The binder covered a surface of the divalent-cation tolerance protein CutA from Deefgea that was made largely of loops, bordered by the end of a helix and by strands bearing aromatic and acidic side chains. The binder was a nanobody, numbered here sequentially along its chain, as is the target. All complexes were modeled, and the binding outcomes drawn from them are predictions rather than measurements.

Target sequence: MTTPTEILIVWCNCPDHATATHLASGLVKEKLAACVNVLPAVESIYHWENRLENATEVPLMIKTTRANYCQLENWLQTHHPYTIAEIIATPVTAGLPAYLNWVRTATAENI

Starting nanobody: QVQLQESGGGLVQAGGSLRLSCAASGNTRYANLMGWYRQAPGKEREFVAAINYNGNIEYADSVKGRFTISRDNAKNTVYLQMNSLKPEDTAVYYCASILSGYWGQGTQVTVSS

Predicted structure:
């Protein structure tokens, strides 16, 4: 039985659509994620090395498990072009049981 | 957006050592996987070594045990320590931001017999 808190939504911003689709495909092929949504571009405003930056980024919304998170994070850090990639997770607090079970089974080979 | 400047090339006798540096400037956010390639006259450019921001390293087989790549993230600089140099190591050495596709201008390394 998969509880909701075993499932994570992981966010990761990419510099462009080509990178976003490449990383999304890699995560699913490696069974580190069950599904990755490539979202419409956003405007990101942040400081980097004492400069205010304004960049267009493409967010990834990644569905995975707590058990896969560390391997997923390492894979992203290795393949992401950023030195410090945005990789943050929130737990799923409720969800359709059949969907939550699907996320677990789709990524189970890595457990 | 990332400018890469190599330094440290030169002439050295076989068996000697050189240390190459690659300073990254501009938007260094895009400089995760950094590395070195080399190109000898009349040959294709070949991979030498790479290091990512977290310190994970890869070497070409031809340089394992002789070359050491390192980086100083505070200085945005990557180093290639080349020991036990051979005449076949003679080439122009290029620094690259591999996943982002930025290249330096190259620095000449010449190893005399």
């Amino acid at each position: 039985m998969t509880t909701p808190t075993e499932i994570l939504i992981v966010w990761c911003n990419c510099p462009d659509h080509a990178t976003a689709t490449h990383l999304a495909s890699g995560l699913v092929k490696e069974k580190l994620a069950a599904c990755v949504n490539v979202l419409p571009a956003v405007e990101s405003i942040y400081h980097w090395e004492n400069r205010l930056e304004n960049a267009t980024e493409v967010p990834l919304m990644i569905k995975t498990t707590r058990a896969n998170y560390c391997q997923l994070e390492n894979w992203l850090q290795t393949h992401h072009p950023y030195t410090i990639a945005e990789i943050i997770a929130t737990p799923v607090t409720a969800g359709l049981p059949a969907y939550l079970n699907w996320v677990r089974t789709a990524t189970a080979e890595n457990i | 957006q990332v400018q890469l400047q190599e330094s440290g090339g030169g002439l050295v006798q076989a068996g000697g050592s050189l240390r190459l540096s690659c300073a990254a400037s501009g938007n260094t956010r895009y400089a995760n996987l950094m590395g070195w390639y080399r190109q000898a006259p009349g040959k294709e450019r070949e991979f030498v070594a790479a290091i990512n921001y977290n310190g994970n390293i890869e070497y070409a087989d031809s340089v394992k045990g002789r070359f050491t790549i390192s980086r100083d993230n505070a200085k945005n600089t990557v180093y290639l320590q080349m020991n036990s140099l051979k005449p076949e190591d003679t080439a122009v050495y290029y620094c690259a931001s591999i996943l982002s596709g930025y290249w330096g201008q190259g620095t000449q390394v010449t190893v005399s017999s």

In the starting model, binder Arg29 in CDR1 lay against target Tyr46, Trp48 and Tyr82, hydrogen-bonded to Tyr46, formed a salt bridge with Glu57 and paired its backbone with that of Thr83. Binder Asn32 hydrogen-bonded to the target backbone at Gln77, His80, Pro81 and Tyr82, while binder Thr28 and framework Asn76 hydrogen-bonded to target Glu49. Binder Tyr30, Tyr53 and Leu99 added packing. Each mutant was made from, and compared with, the best design so far, called the reference.

## Mutant 1: positions 29 and 99

With histidine in place of Arg29 in CDR1 and asparagine in place of Leu99 in CDR3, the binder was expected to bind less tightly. No reliable pose emerged. Histidine, shorter and mostly neutral, would hardly reproduce arginine's salt bridge to target Glu57, and polar asparagine would poorly replace leucine against target His79 and Pro81. Either mutation could have been responsible, and neither was kept.

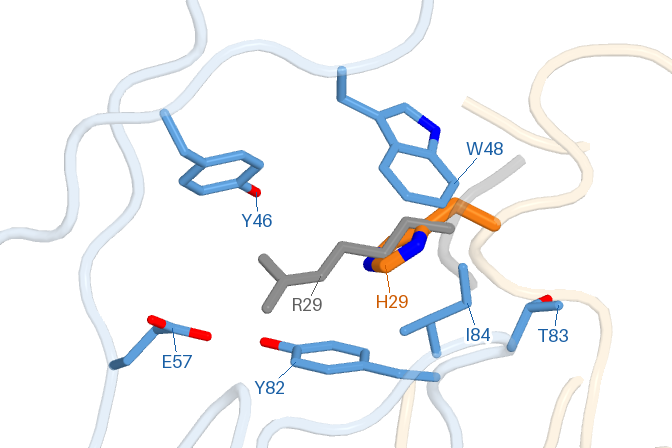
Histidine in place of binder Arg29 near target Tyr46, Trp48, Glu57 and Tyr82, with the old side chain gray, the new one orange and target residues blue. Throughout, dashed lines are the polar contacts of just the one model drawn; some don't hold up in repeat predictions, and the text doesn't count them.

## Mutant 2: position 53

Glutamine in place of Tyr53 in the binder's CDR2 was expected to lower affinity for the target. The tyrosine had rested on target Thr83, whereas the mutant could not be placed with confidence. A flexible amide probably made a poor substitute for the flat ring, and tyrosine stayed.

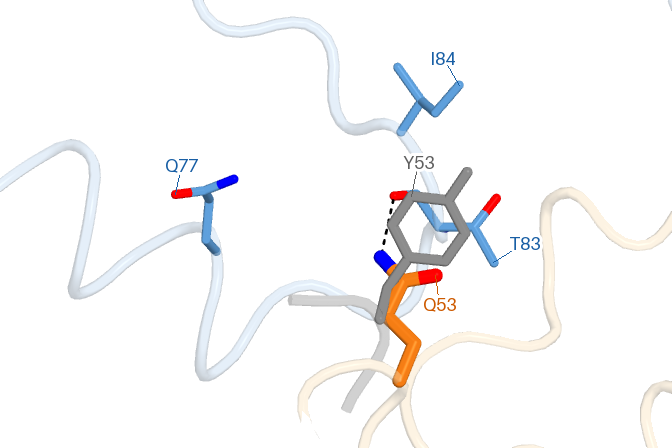
Glutamine in place of binder Tyr53, with target Gln77, Thr83 and Ile84.

## Mutant 3: position 53

Phenylalanine in place of Tyr53 was predicted to render the binder about as potent at binding the target as before. It lay against target Thr83 just as tyrosine had, suggesting that the ring mattered and the hydroxyl was dispensable. The reference was unchanged.

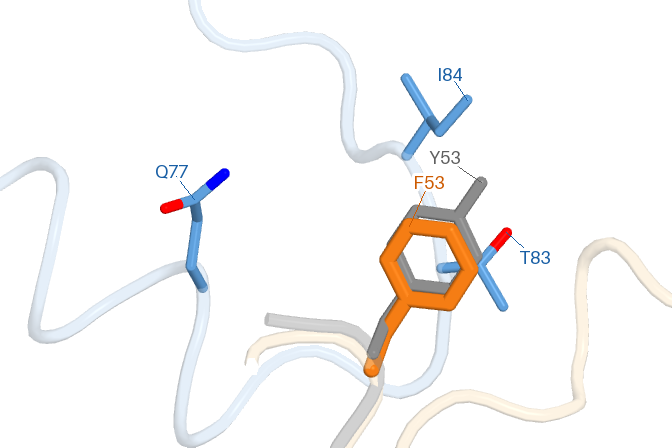
Phenylalanine in place of binder Tyr53, with target Gln77, Thr83 and Ile84.

## Mutant 4: position 53

With arginine in place of Tyr53, the binder was expected to bind less tightly, and modeling gave no dependable complex. Arginine is large, but flexible and charged. Together with the glutamine and phenylalanine results, this implied that the surface at target Thr83 preferred an aromatic partner. Tyrosine was retained.

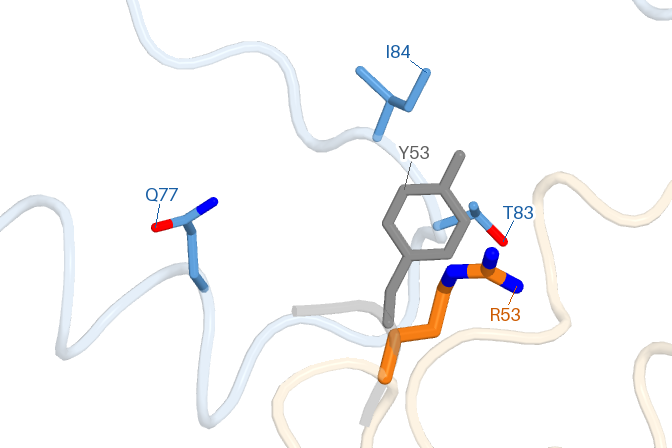
Arginine in place of binder Tyr53, with target Gln77, Thr83 and Ile84.

## Mutant 5: position 30

Valine in place of Tyr30 in the binder's CDR1 was expected to raise affinity for the target. Tyrosine had touched target Pro15 and Tyr82, and valine kept only Tyr82. The contacts therefore did not explain the gain, although an aliphatic side chain may have fitted more comfortably than a ring. This mutant became the reference.

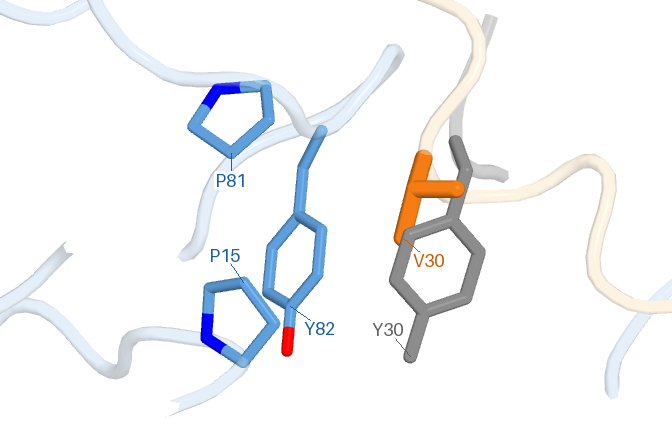
Valine in place of binder Tyr30, with target Pro15, Pro81 and Tyr82.

## Mutant 6: positions 57 and 100

Threonine in place of Ile57 in CDR2 and tryptophan in place of Ser100 in CDR3 were predicted to render the binder far less potent at binding the target. No credible pose was found. Ile57 had made no lasting contact, while Ser100 had grazed target Pro81. A bulky indole might have crowded that spot, but this pair could not establish it. Both mutations were discarded.

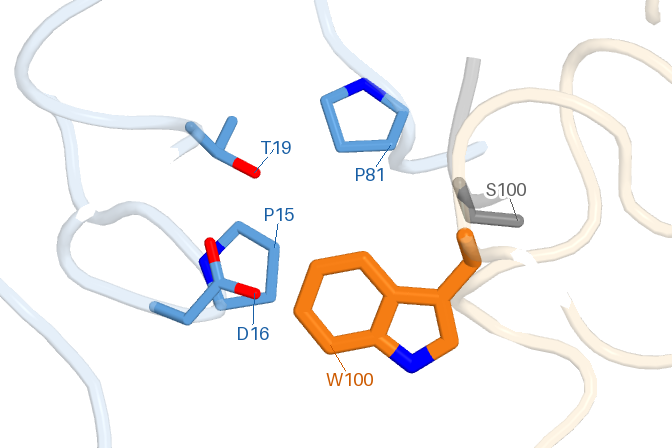
Tryptophan in place of binder Ser100, with target Pro15, Asp16, Thr19 and Pro81.

## Mutant 7: positions 31 and 100

With leucine in place of Ala31 in CDR1 and tryptophan in place of Ser100, the binder was expected to bind much less tightly. Its position on the target was again uncertain. Both mutations enlarged small residues at the fringe of target Pro81, with Ala31 also brushing Thr83. Suspicion fell on the tryptophan shared with the preceding mutant, and the reference stood.

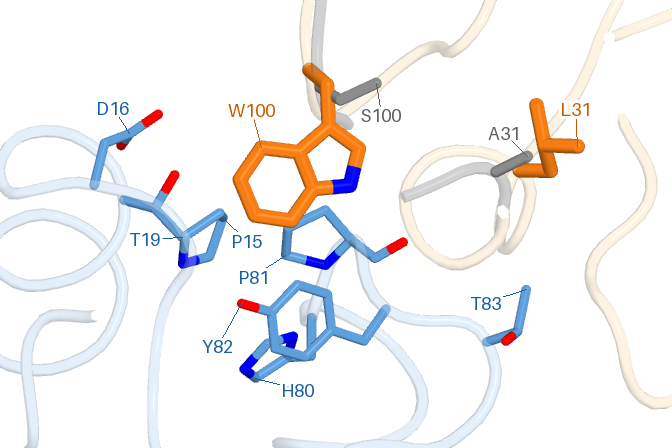
Tryptophan in place of binder Ser100 and leucine in place of Ala31, laid onto the reference pose near target Pro15, Asp16, Pro81 and Thr83.

## Mutant 8: positions 28, 29 and 32

Tryptophans in place of Thr28 and Arg29, with threonine in place of Asn32, all in the binder's CDR1, were expected to lower affinity sharply. No trustworthy complex resulted. The mutations removed the hydroxyl beside target Glu49, the charge paired with Glu57 and the amide suited to bonding with the target's loop backbone. Disruption of this polar network was a likely cause, though the individual effects were inseparable. None was kept.

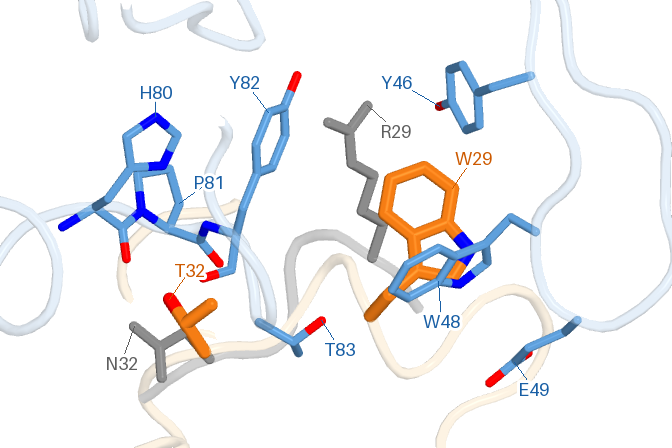
Tryptophan in place of binder Arg29 and threonine in place of Asn32, laid onto the reference pose near target Tyr46, Trp48, Pro81 and Tyr82.

## Mutant 9: positions 31, 54 and 57

Leucine in place of Ala31, glutamine in place of Asn54 in CDR2 and threonine in place of Ile57 were predicted to render the binder more potent at binding the target. The contacts offered no explanation. Like their predecessors, Leu31 only brushed target Pro81 and Thr83, Gln54 only brushed Gln77, and Thr57 made no steady contact. Binder Asn32 even lost its packing against Thr83. All three mutations entered the reference, and the tolerance of Leu31 and Thr57 here further implicated tryptophan in mutants 6 and 7.

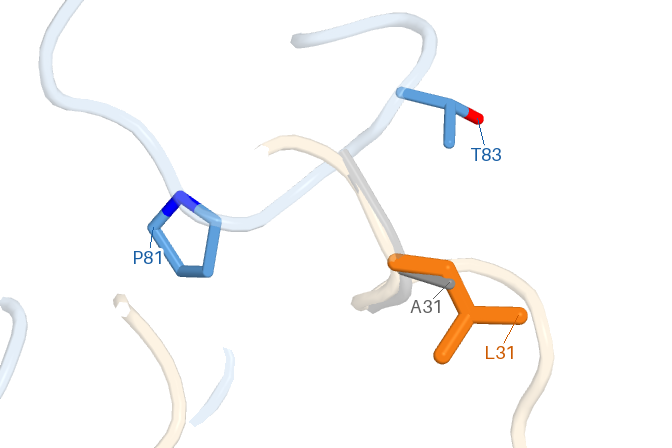
Leucine in place of binder Ala31, with target Pro81 and Thr83.

## Mutant 10: positions 30, 31 and 54

With arginine in place of Val30, alanine in place of Leu31 and leucine in place of Gln54, the binder was expected to bind less tightly. Yet Arg30 kept valine's contact with target Tyr82, reached Pro15 and formed a salt bridge with Asp16, while the other two positions remained peripheral. The cost of stripping water from a charged group may have outweighed the new contacts, but the accompanying mutations could also have contributed. The mutant was set aside.

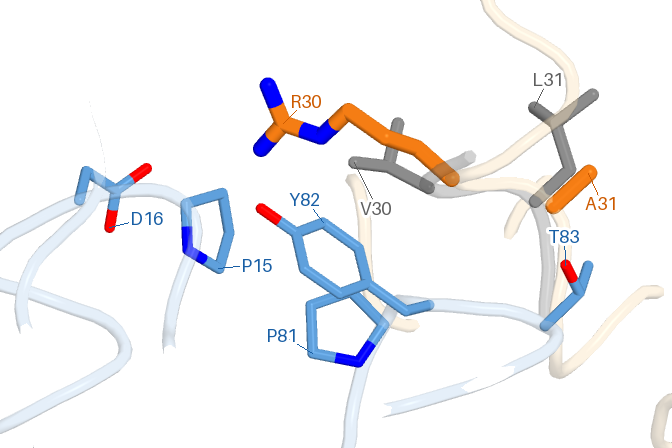
Arginine in place of binder Val30 and alanine in place of Leu31, with target Pro15, Asp16, Pro81, Tyr82 and Thr83.

## Mutant 11: positions 28, 30 and 54

Isoleucine in place of Thr28, proline in place of Val30 and valine in place of Gln54 were expected to lower the binder's affinity greatly. The pose was unresolved. Isoleucine lacks the hydroxyl of Thr28, which in this reference hydrogen-bonded to target Trp48 as well as Glu49, and proline could have distorted CDR1 beside target Tyr82. Gln54 had had little contact to lose. No single cause could be assigned, and the reference remained.

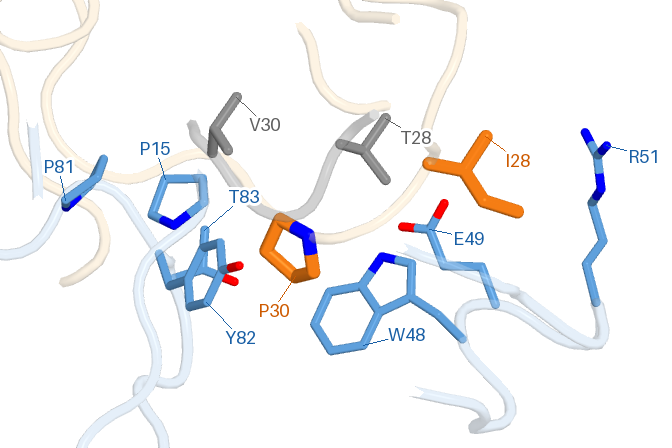
Proline in place of binder Val30 and isoleucine in place of Thr28, laid onto the reference pose near target Trp48, Glu49, Pro81 and Tyr82.

## Mutant 12: position 100

Tryptophan in place of Ser100, this time alone, was predicted to render the binder far less potent at binding the target. Once more, no convincing pose was obtained. This mutation was thus sufficient for a large predicted loss, probably because the space beside target Pro81, which serine scarcely reached, could not accept a broad, rigid ring. It was not retained.

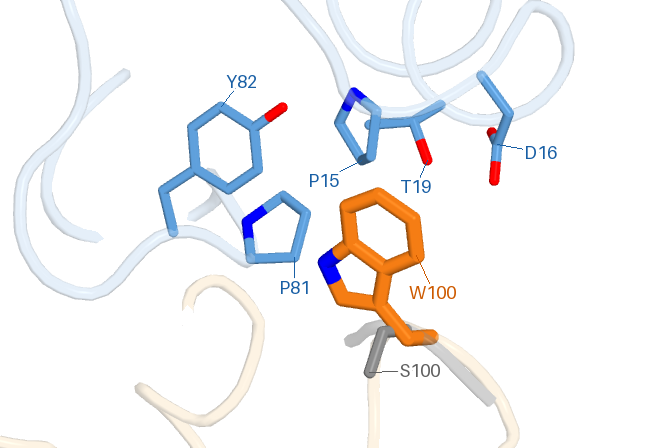
Tryptophan in place of binder Ser100, laid onto the reference pose near target Pro15, Asp16, Thr19, Pro81 and Tyr82.

## Mutant 13: positions 30 and 100

With leucine in place of Val30 and lysine in place of Ser100, the binder was expected to bind more tightly. Leucine extended valine's packing from target Tyr82 to Pro15 and Pro81. Lysine, slender and flexible where tryptophan was rigid, lay along Pro81 and formed a salt bridge with target Asp16. Binder Tyr53 also gained contact with target Ile84. Both mutations plausibly helped, although neither was tested alone, and the pair entered the reference.

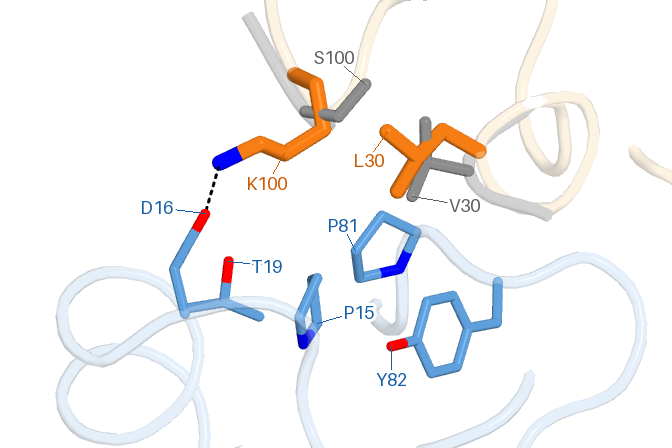
Leucine in place of binder Val30 and lysine in place of Ser100, with target Pro15, Asp16, Thr19, Pro81 and Tyr82.

## Mutant 14: position 30

Arginine in place of Leu30 in the binder was expected to lower affinity markedly, and the mutant had no well-defined pose. Leucine had sat against the largely nonpolar rings of target Pro15, Pro81 and Tyr82, a setting that seemed ill suited to a charge, in keeping with mutant 10. Arginine might now also have competed with binder Lys100 for target Asp16. Leucine was kept.

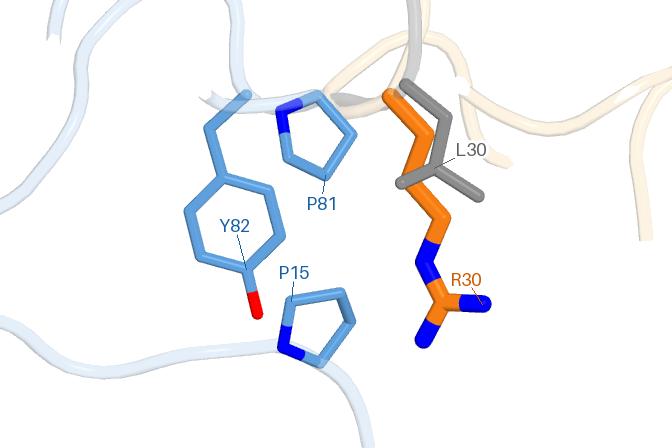
Arginine in place of binder Leu30, with target Pro15, Pro81 and Tyr82.

## Mutant 15: positions 30, 53 and 99

Valine in place of Leu30, glutamine in place of Tyr53 and isoleucine in place of Leu99 were predicted to render the binder much less potent at binding the target. No secure placement was found. Valine had earlier covered less of the target than leucine, and glutamine, already unfavorable alone, removed the ring from target Thr83 and Ile84. Isoleucine's different branching may have altered packing against target His79 and Pro81, but its effect was not isolated. The reference was unchanged.

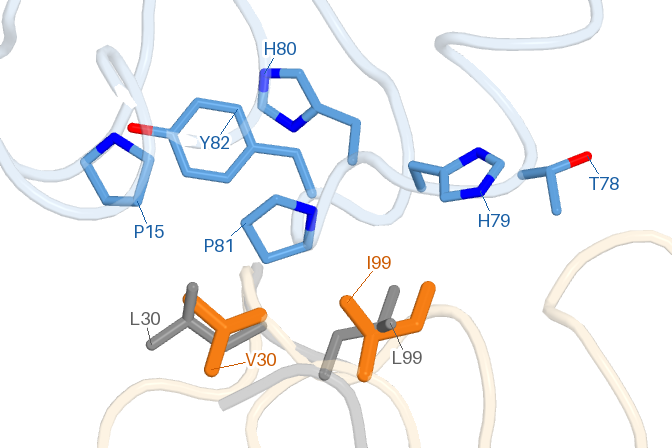
Isoleucine in place of binder Leu99 and valine in place of Leu30, with target Pro15, His79, Pro81 and Tyr82.

## Mutant 16: positions 30, 31 and 53

With phenylalanine in place of Leu30, lysine in place of Leu31 and glycine in place of Tyr53, the binder was expected to bind far less tightly. The complex could not be modeled with confidence. Phenylalanine returned a ring to the site by target Pro15 and Tyr82, lysine brought a charge near Pro81, and glycine left no side chain to cover Thr83 and Ile84. Any of these might have contributed, and none was adopted.

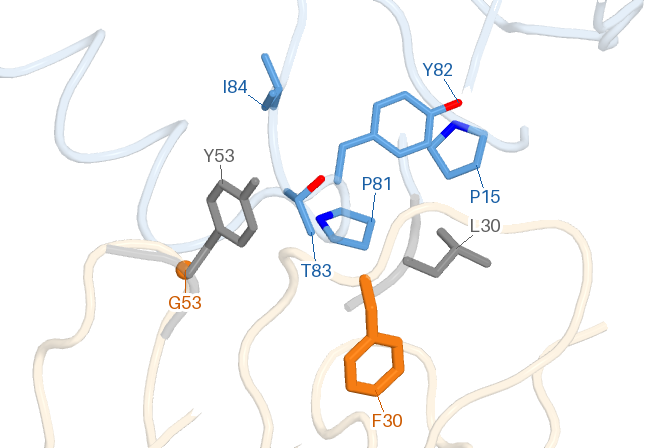
Phenylalanine in place of binder Leu30 and glycine in place of Tyr53, laid onto the reference pose near target Pro15, Pro81, Tyr82, Thr83 and Ile84.

## The resulting design and the target's preferences

The best design was mutant 13, which differed from the start by Leu30, Leu31, Gln54, Thr57 and Lys100. It was predicted to bind far more tightly than the starting nanobody, although confidence in its modeled interface was only moderate.

Final nanobody: QVQLQESGGGLVQAGGSLRLSCAASGNTRLLNLMGWYRQAPGKEREFVAAINYQGNTEYADSVKGRFTISRDNAKNTVYLQMNSLKPEDTAVYYCASILKGYWGQGTQVTVSS

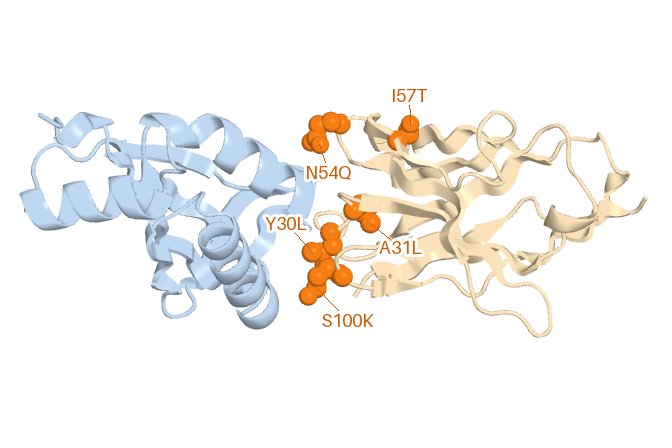
The final complex, with the target pale blue, the binder pale orange and side chains that differ from the start shown as orange spheres.

The predictions favored preserving the binder's polar core: Arg29 against target Tyr46, Trp48, Tyr82 and Glu57, Asn32 on the backbone of target Gln77, His80 and Pro81, and Thr28 and Asn76 at target Glu49. Thr28, Arg29 and Asn32 were changed only in combinations, and Asn76 never, so their individual importance remained an inference.

Around that core, the models favored an aliphatic residue at binder position 30, with leucine covering target Pro15, Pro81 and Tyr82, and an aromatic ring at 53 over target Thr83 and Ile84. They also supported keeping Leu99 against target His79 and Pro81, and reaching target Asp16 with lysine at 100. Leu31, Gln54 and Thr57 were favored as a group despite making little or no contact. The clearest choices to avoid, each predicted to weaken binding on its own, were tryptophan at 100, arginine at 30, and glutamine or arginine at 53.